# Substitutions in a minibinder against a Streptomyces WhiB regulator

The starting design was a helical minibinder of 74 residues, modelled against a WhiB family transcriptional regulator from Streptomyces. All structures and binding outcomes described here were computed, and none was measured in an assay.

Target sequence: MSTAWMSRARCAEPGVDGELFFPRTEANMRQVAEAREMCLSCPVLALCREWALAQMPSLDGIWGGLTHTERIRRRRQEARTAAQAGPGAGVAA

Starting design: PSPDEAIDAIREALRELAPSMSEREQKKIEKFLEELKKAGLKSLEDVRKETLKSDAFKNPFNLAIALAVLEKLA

Predicted structure:
């Protein structure tokens, strides 16, 4: 796997505090919003998000503008959509 | 590849690819890697699990490099 795109990420820039992307709780809405904003301005956002979604579910932190919980939910939604045979399949929380 | 070889590979990859890492982050990572060698881990999977849990790798760039190294060696 190439890591060349990772060096272009905003979080790889000198002076960026990596712990910004690892809040102790996702309820810390200020920290989550700050991390998300930095990811959304990142030139490699799509690559980072796709990479993170392909990682083990245990990957913590905010990646590609998504929290750990949001990545879990997105993967579950994708699995549910892939399993659906038609309209009206149960909408799960 | 042995757990010790994987730990060395992570150290070298970070040295090459993350030269702007702060001295504080560098010290945390080195301490963690030395502790992993002392732990006598038996598999690359154990190295990955410990890396994912470590406060030394609460930096997305450094963590992604470490995970990429382990994937390559697996």
């Amino acid at each position: 796997m190439s890591t060349a795109w990772m060096s272009r990420a905003r979080c790889a820039e000198p002076g960026v505090d990596g712990e910004l992307f690892f809040p102790r709780t996702e309820a810390n809405m200020r920290q989550v919003a700050e991390a998300r904003e930095m990811c959304l301005s990142c030139p490699v956002l799509a690559l980072c998000r796709e990479w993170a979604l392909a990682q083990m579910p245990s990957l913590d932190g905010i990646w590609g503008g998504l929290t750990h919980t949001e990545r879990i939910r997105r993967r579950r939604q994708e699995a549910r959509t892939a399993a659906q045979a038609g309209p009206g399949a149960g909408v799960a929380a | 590849p042995s757990p010790d070889e994987a730990i060395d590979a992570i150290r070298e990859a970070l040295r090459e690819l993350a030269p702007s890492m702060s001295e504080r982050e560098q010290k945390k990572i080195e301490k963690f890697l030395e502790e992993l060698k002392k732990a006598g881990l038996k598999s690359l999977e154990d190295v990955r699990k410990e890396t994912l849990k470590s406060d030394a790798f609460k930096n997305p760039f450094n963590l992604a490099i470490a995970l990429a190294v382990l994937e390559k060696l697996a």

The binder sat with its fourth helix, including Pro60, Phe61, Leu63, Ala64 and Leu67, against a largely nonpolar target surface formed by Met6, Cys11, Ala12, Phe21, Phe22, Trp51 and Trp63. Binder Lys28 and the backbone of Lys58 engaged target Glu19, while the third helix lay beside target Met56 and Leu59. All substitutions were in the binder, and each variant was compared with the template, meaning the most favorable design up to that point.

## The third helix and the face of the fourth

Introducing T51I and L52E was predicted to lower binding sharply. In the third helix, Leu52 had rested against target Leu59, whereas Thr51 had no stable partner. The variant could not be placed reliably, so neither the new charge nor the loss of the threonine hydroxyl could be singled out.

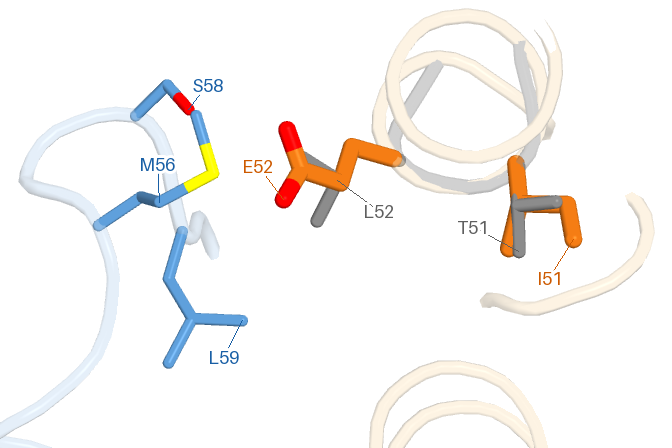
L52E and T51I, laid onto the earlier design's pose near target Met56, Ser58 and Leu59, with old side chains gray, new ones orange and target residues blue. Here and below, any dashes link polar atoms that lie close in one sampled model; the description keeps to bonds found in a majority of the models.

The computed verdict on K58H with A64Q was a large loss in affinity, with no dependable binding mode. Lys58 had met target Glu19 and Phe22, and Ala64 had nestled among target Met6, Trp51 and Trp63. A longer, polar glutamine may have fitted poorly in the space occupied by a methyl group.

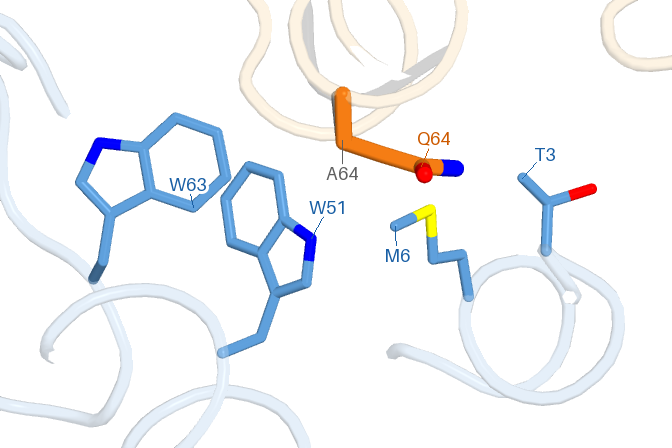
A64Q, laid onto the earlier design's pose beside target Met6, Trp51 and Trp63.

## The start of the fourth helix and its loop

Predicted binding, given L17G, M21N and P60L, dropped steeply, and the placement became uncertain. Leu17 had only grazed the target and Met21 had no consistent contact, but Pro60 had been surrounded by target Cys11, Gly18, Phe21, Phe22 and Trp63. Losing its compact ring was a plausible cause, although glycine could also have weakened the first helix.

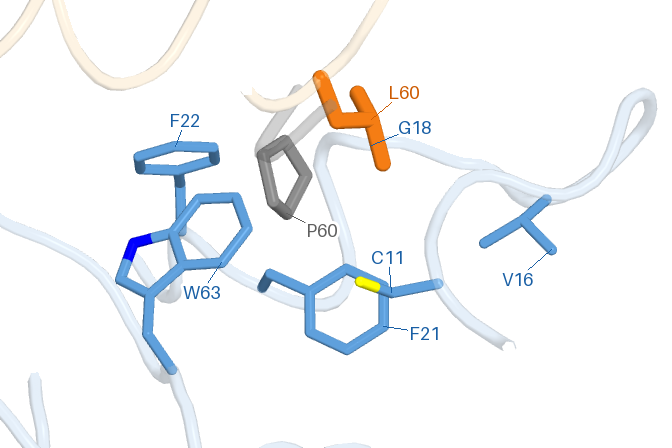
P60L among target Cys11, Gly18, Phe21, Phe22 and Trp63.

Introducing S20Y, K58M and P60N was expected to weaken binding greatly. Ser20 had touched target Pro14, and Lys58 had lain against target Phe22. No trustworthy complex emerged, but the amide of Asn60 would presumably have found few polar partners in the aromatic pocket that held proline.

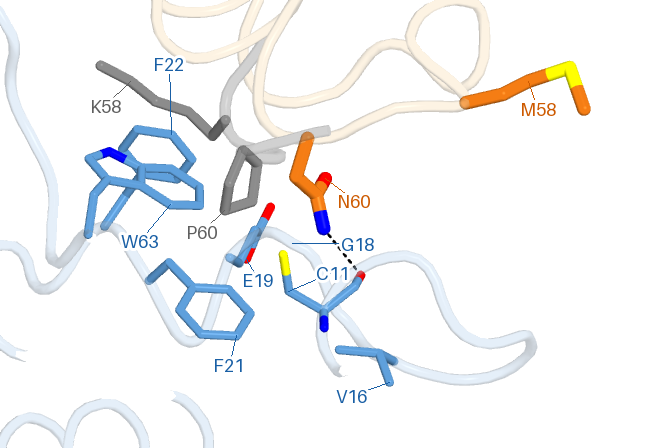
P60N and K58M near target Glu19, Phe21, Phe22 and Trp63.

For K58P with F61R, the prediction was a severe loss in affinity, without a settled orientation. Proline lacks an amide hydrogen and restricts the backbone, which could have disturbed the main-chain hydrogen bond from position 58 to target Glu19. Arginine meanwhile put a charge where Phe61 had covered target Met6, Ser7 and Ala12.

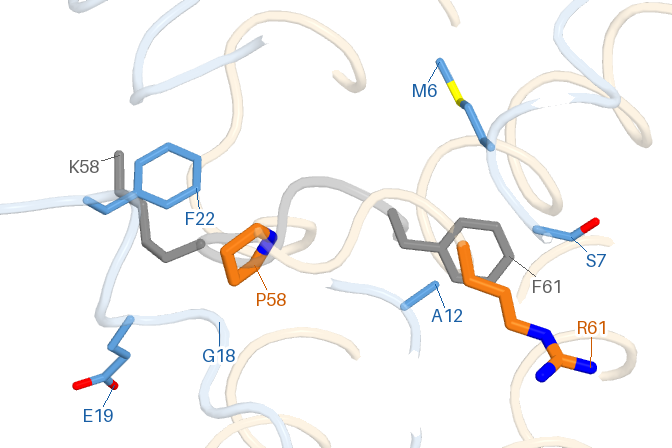
K58P and F61R with target Met6, Ala12, Glu19 and Phe22.

Modelled binding with P60R and L67I fell far below that of the template, and no reliable arrangement was found. Leu67 had leaned on target Trp51, and isoleucine retained its nonpolar character. The long, charged arginine in place of the enclosed Pro60 seemed the likelier liability.

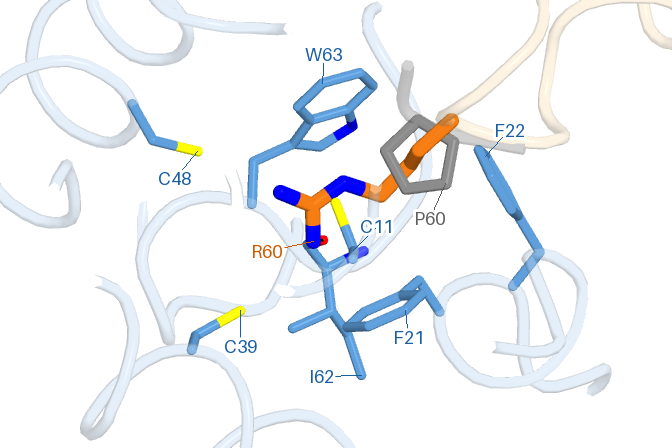
P60R near target Cys11, Phe21, Phe22 and Trp63.

Introducing A9I, P60L and F61K was predicted to reduce binding markedly. Binder Ala9 had made no lasting contact, whereas Pro60 and Phe61 had together covered the nonpolar target surface from Met6 to Phe22. The complex was left unresolved, possibly because one position had gained bulk and its neighbor a charge.

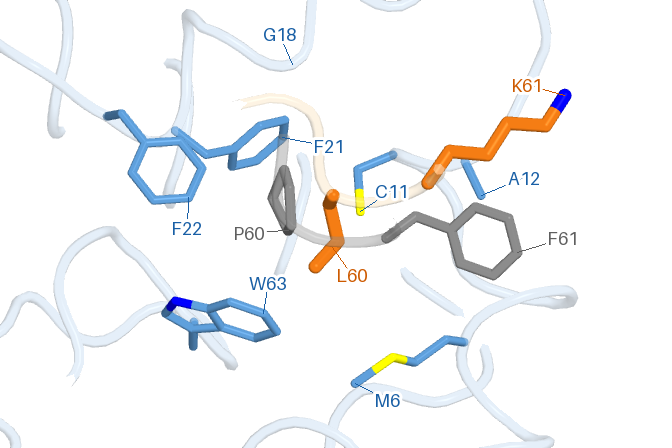
P60L and F61K with target Met6, Cys11, Ala12, Phe22 and Trp63.

The computed result for N59H, F61I and A68E was a large gain in affinity. His59 kept the asparagine's contact with target Gly18 and added a hydrogen bond to the Cys11 backbone. Ile61 retained target Met6 and Ala12 and exchanged Ser7 for Trp5, Ala9 and Cys11, suggesting that a branched side chain settled in better than a flat ring. Where Ala68 had touched target Thr3, Glu68 formed a hydrogen bond with Trp51, whose indole NH is a natural donor for a carboxylate. Credit could not be divided, and all three substitutions entered the template.

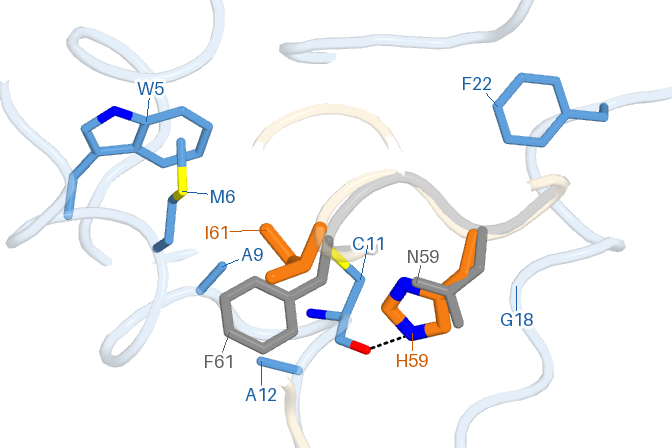
F61I and N59H with target Trp5, Met6, Ala9, Cys11, Ala12 and Gly18.

## The edge near target Ser58 and contacts along the fourth helix

Predicted binding, given L52E and A74N, rose. Leu52, which in this template touched target Met56, gave way to a glutamate hydrogen-bonded to Ser58, while the terminal position 74 stayed free of stable contacts. Binder Arg48 also left Met56. L52E had fared badly alongside T51I, so its effect apparently depended on the partner substitution or the template. Both substitutions were carried forward.

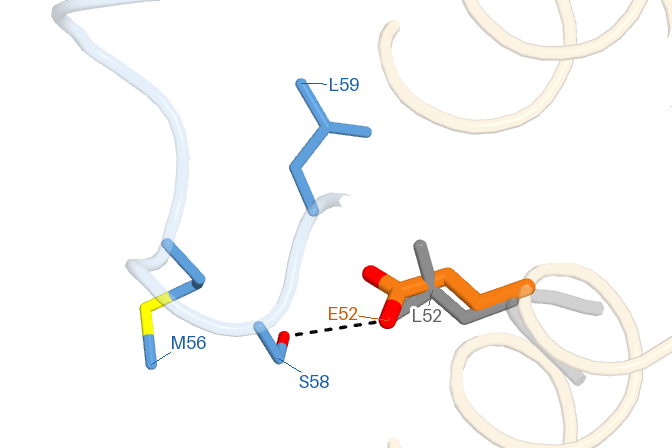
L52E beside target Met56, Ser58 and Leu59.

Introducing E52Q and I61Y was expected to lower binding. Gln52 preserved the hydrogen bond to target Ser58, but Tyr61 reverted to the footprint of the original phenylalanine, touching Met6, Ser7 and Ala12 and giving up Trp5, Ala9 and Cys11. This pointed toward the aromatic ring, though removal of the charge at position 52 may have contributed.

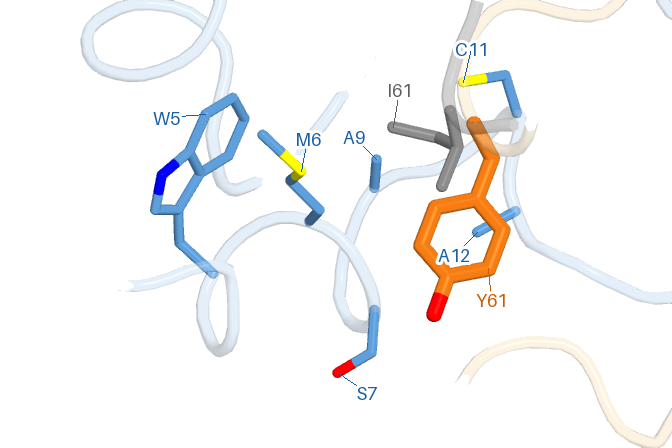
I61Y with target Trp5, Met6, Ser7, Ala9, Cys11 and Ala12.

For P60K with E68R, the models indicated a large loss in affinity. Lys60 still occupied the proline's pocket and even reached the backbone of target Ile62, but probably at the cost of burying a charge. Arg68 kept target Thr3 and lost Trp51. The salt bridge from binder Lys28 to target Glu19 also disappeared.

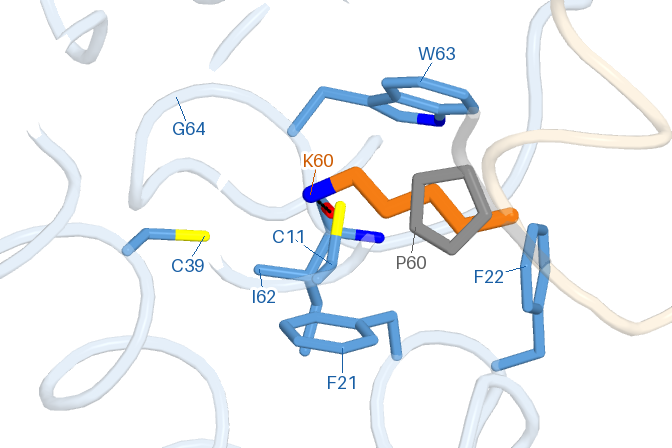
P60K with target Cys11, Phe21, Phe22, Ile62 and Trp63.

Modelled binding with S20I and E68M declined. Ile20 did not maintain the serine's contact with target Pro14, and Met68 touched Thr3 but no longer engaged Trp51. As with arginine, the result was consistent with a preference for a good hydrogen-bond acceptor at position 68.

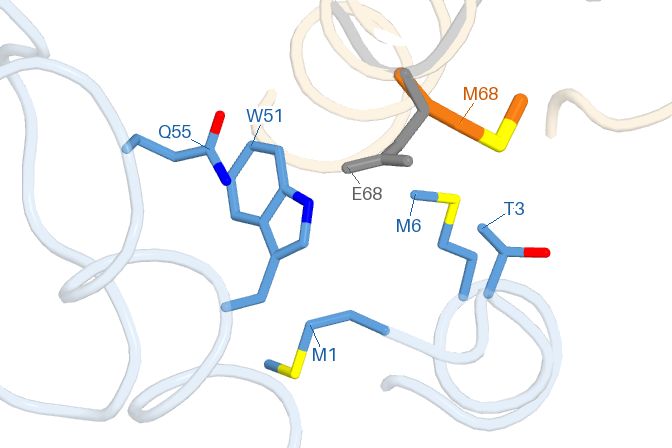
E68M near target Thr3, Met6 and Trp51.

Introducing K28H and I61Y was predicted to weaken binding. Histidine, shorter than lysine and mostly neutral, lost the salt bridge from the second helix to target Glu19. Tyr61 again missed target Trp5, Ala9 and Cys11. Its recurrence with a different partner strengthened the case against tyrosine without isolating its effect.

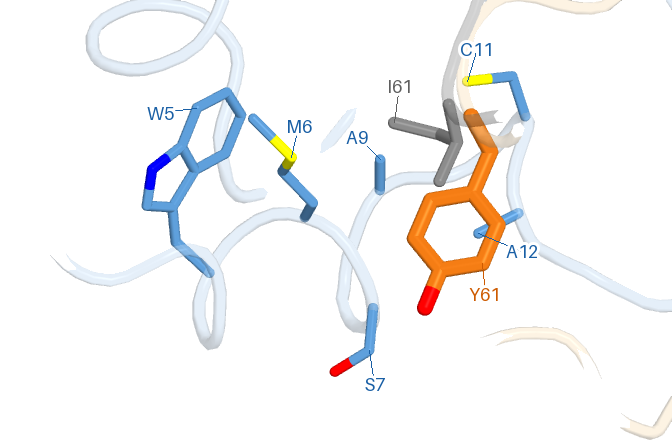
I61Y beside target Trp5, Met6, Ser7, Ala9, Cys11 and Ala12.

## The periphery

The computed outcome of L17K with G40K was a gain in affinity. Like the leucine before it, Lys17 only brushed target Thr3, and loop position 40 had no persistent partner before or after. Binder Pro19 came against target Ala12 as Ser20 left Pro14. These small shifts did not explain the gain. Both lysines joined the template.

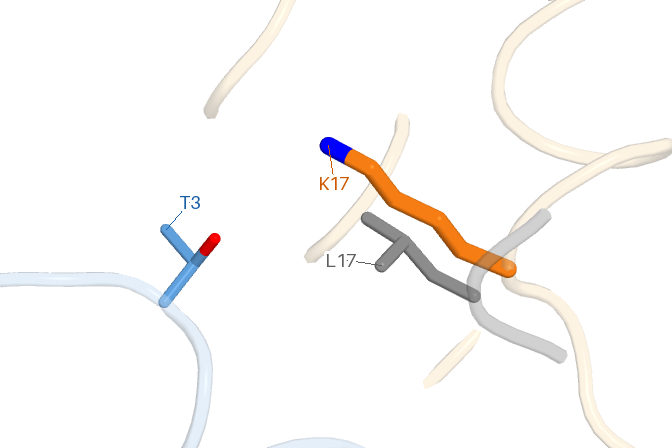
L17K near target Thr3.

## The aromatic surface and target Glu19

Predicted binding, given E52L, K58A and P60L, dropped substantially. Leu52 traded the hydrogen bond with target Ser58 for contact with Met56 and Leu59, and Ala58 lost the backbone bond to Glu19 and scarcely reached Phe22. Leu60 kept most of the proline's neighbors but not Gly18, and binder His59 lost its bond to target Cys11. Filling the pocket with a nonpolar group thus seemed insufficient when the adjoining loop lost its hold.

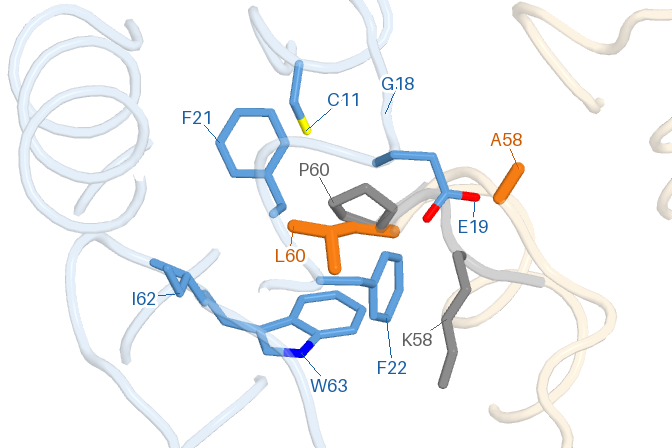
P60L and K58A with target Cys11, Gly18, Glu19, Phe21, Phe22 and Trp63.

Introducing A64Y and E68T was expected to lower binding greatly, and the variant had no well-defined position on the target. Tyrosine was probably too large for the space Ala64 occupied among target Met6, Trp51 and Trp63. Threonine may also have been too short to reproduce the glutamate's bond to Trp51.

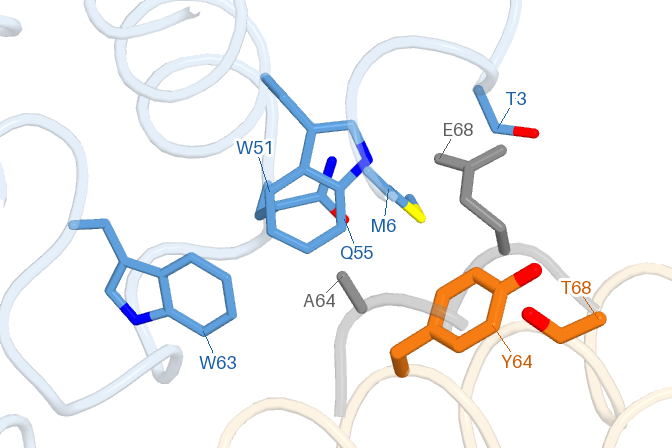
A64Y and E68T, laid onto the earlier design's pose near target Thr3, Met6, Trp51 and Trp63.

For K28Y with K58N, the forecast was a large loss in affinity. Asn58 preserved the backbone bond to target Glu19 and added another hydrogen bond to that residue, but abandoned Phe22. Tyr28 lost the salt bridge. The neutral bond apparently could not replace the two lysines, which had offered positive charge near Glu19 and an aliphatic stem against Phe22.

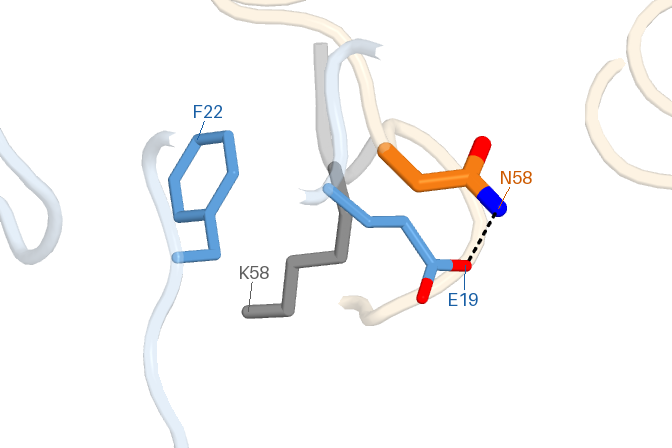
K58N with target Glu19 and Phe22.

Modelled binding with A64K and E68D fell sharply. Lys64 kept the alanine's neighbors and added target Trp5, while Asp68 retained the hydrogen bond to Trp51 but lost the glutamate's close fit against it and Thr3. Binder His59 lost its bond to target Cys11, and Ile61 left Ala9. A long, charged side chain at position 64 may have displaced the helix despite touching more of the target.

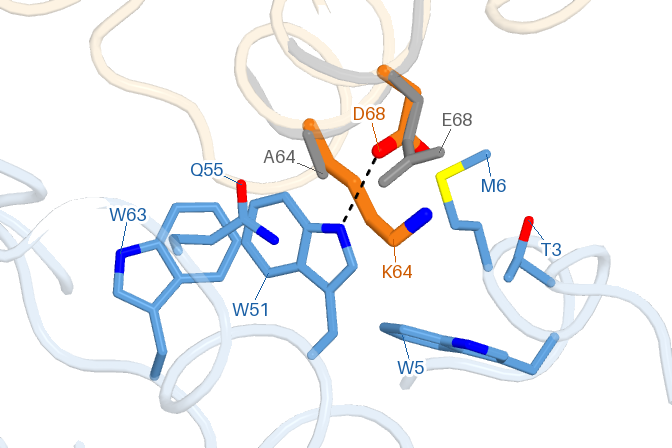
A64K and E68D with target Thr3, Trp5, Met6, Trp51 and Trp63.

## The resulting interface

The best design overall was the variant that added L17K and G40K to the previously retained L52E, N59H, F61I, A68E and A74N. Its interface was modelled with confidence, and its predicted binding was far stronger than that of the starting design.

Final design: PSPDEAIDAIREALREKAPSMSEREQKKIEKFLEELKKAKLKSLEDVRKETEKSDAFKHPINLAIALEVLEKLN

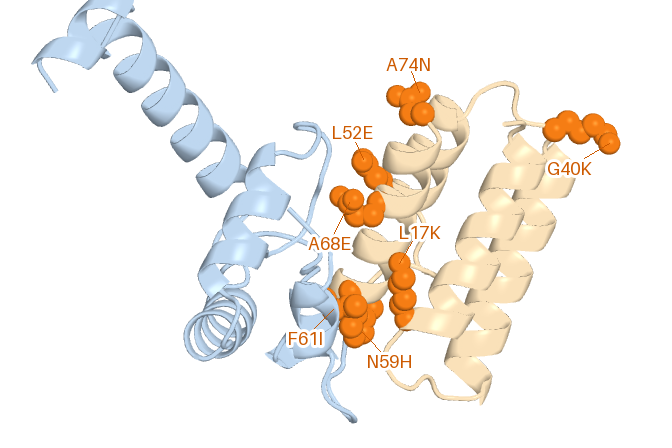
The whole final complex, with the target pale blue, the binder pale orange and side chains that differ from the start shown as orange spheres.

Because substitutions were always made in combination, preferences at single positions remained inferences. The predictions favored a compact, nonpolar face on the binder's fourth helix: proline at 60 against target Phe21, Phe22 and Trp63, isoleucine at 61 against Met6, Ala9, Cys11 and Ala12, and alanine at 64 among Met6, Trp51 and Trp63. Binder Leu63 and Leu67 completed this face, although the former was never varied and the latter only once.

Around that core, the models favored polar binder residues matched to specific target partners: His59 to the Cys11 backbone, Glu68 to Trp51, Glu52 to Ser58 and Lys28 to Glu19, with Lys58 bonding to the Glu19 backbone and lying against Phe22. They argued against replacing Pro60, enlarging Ala64, placing tyrosine or a positive charge at 61, or giving up Glu68 or the lysines at 28 and 58.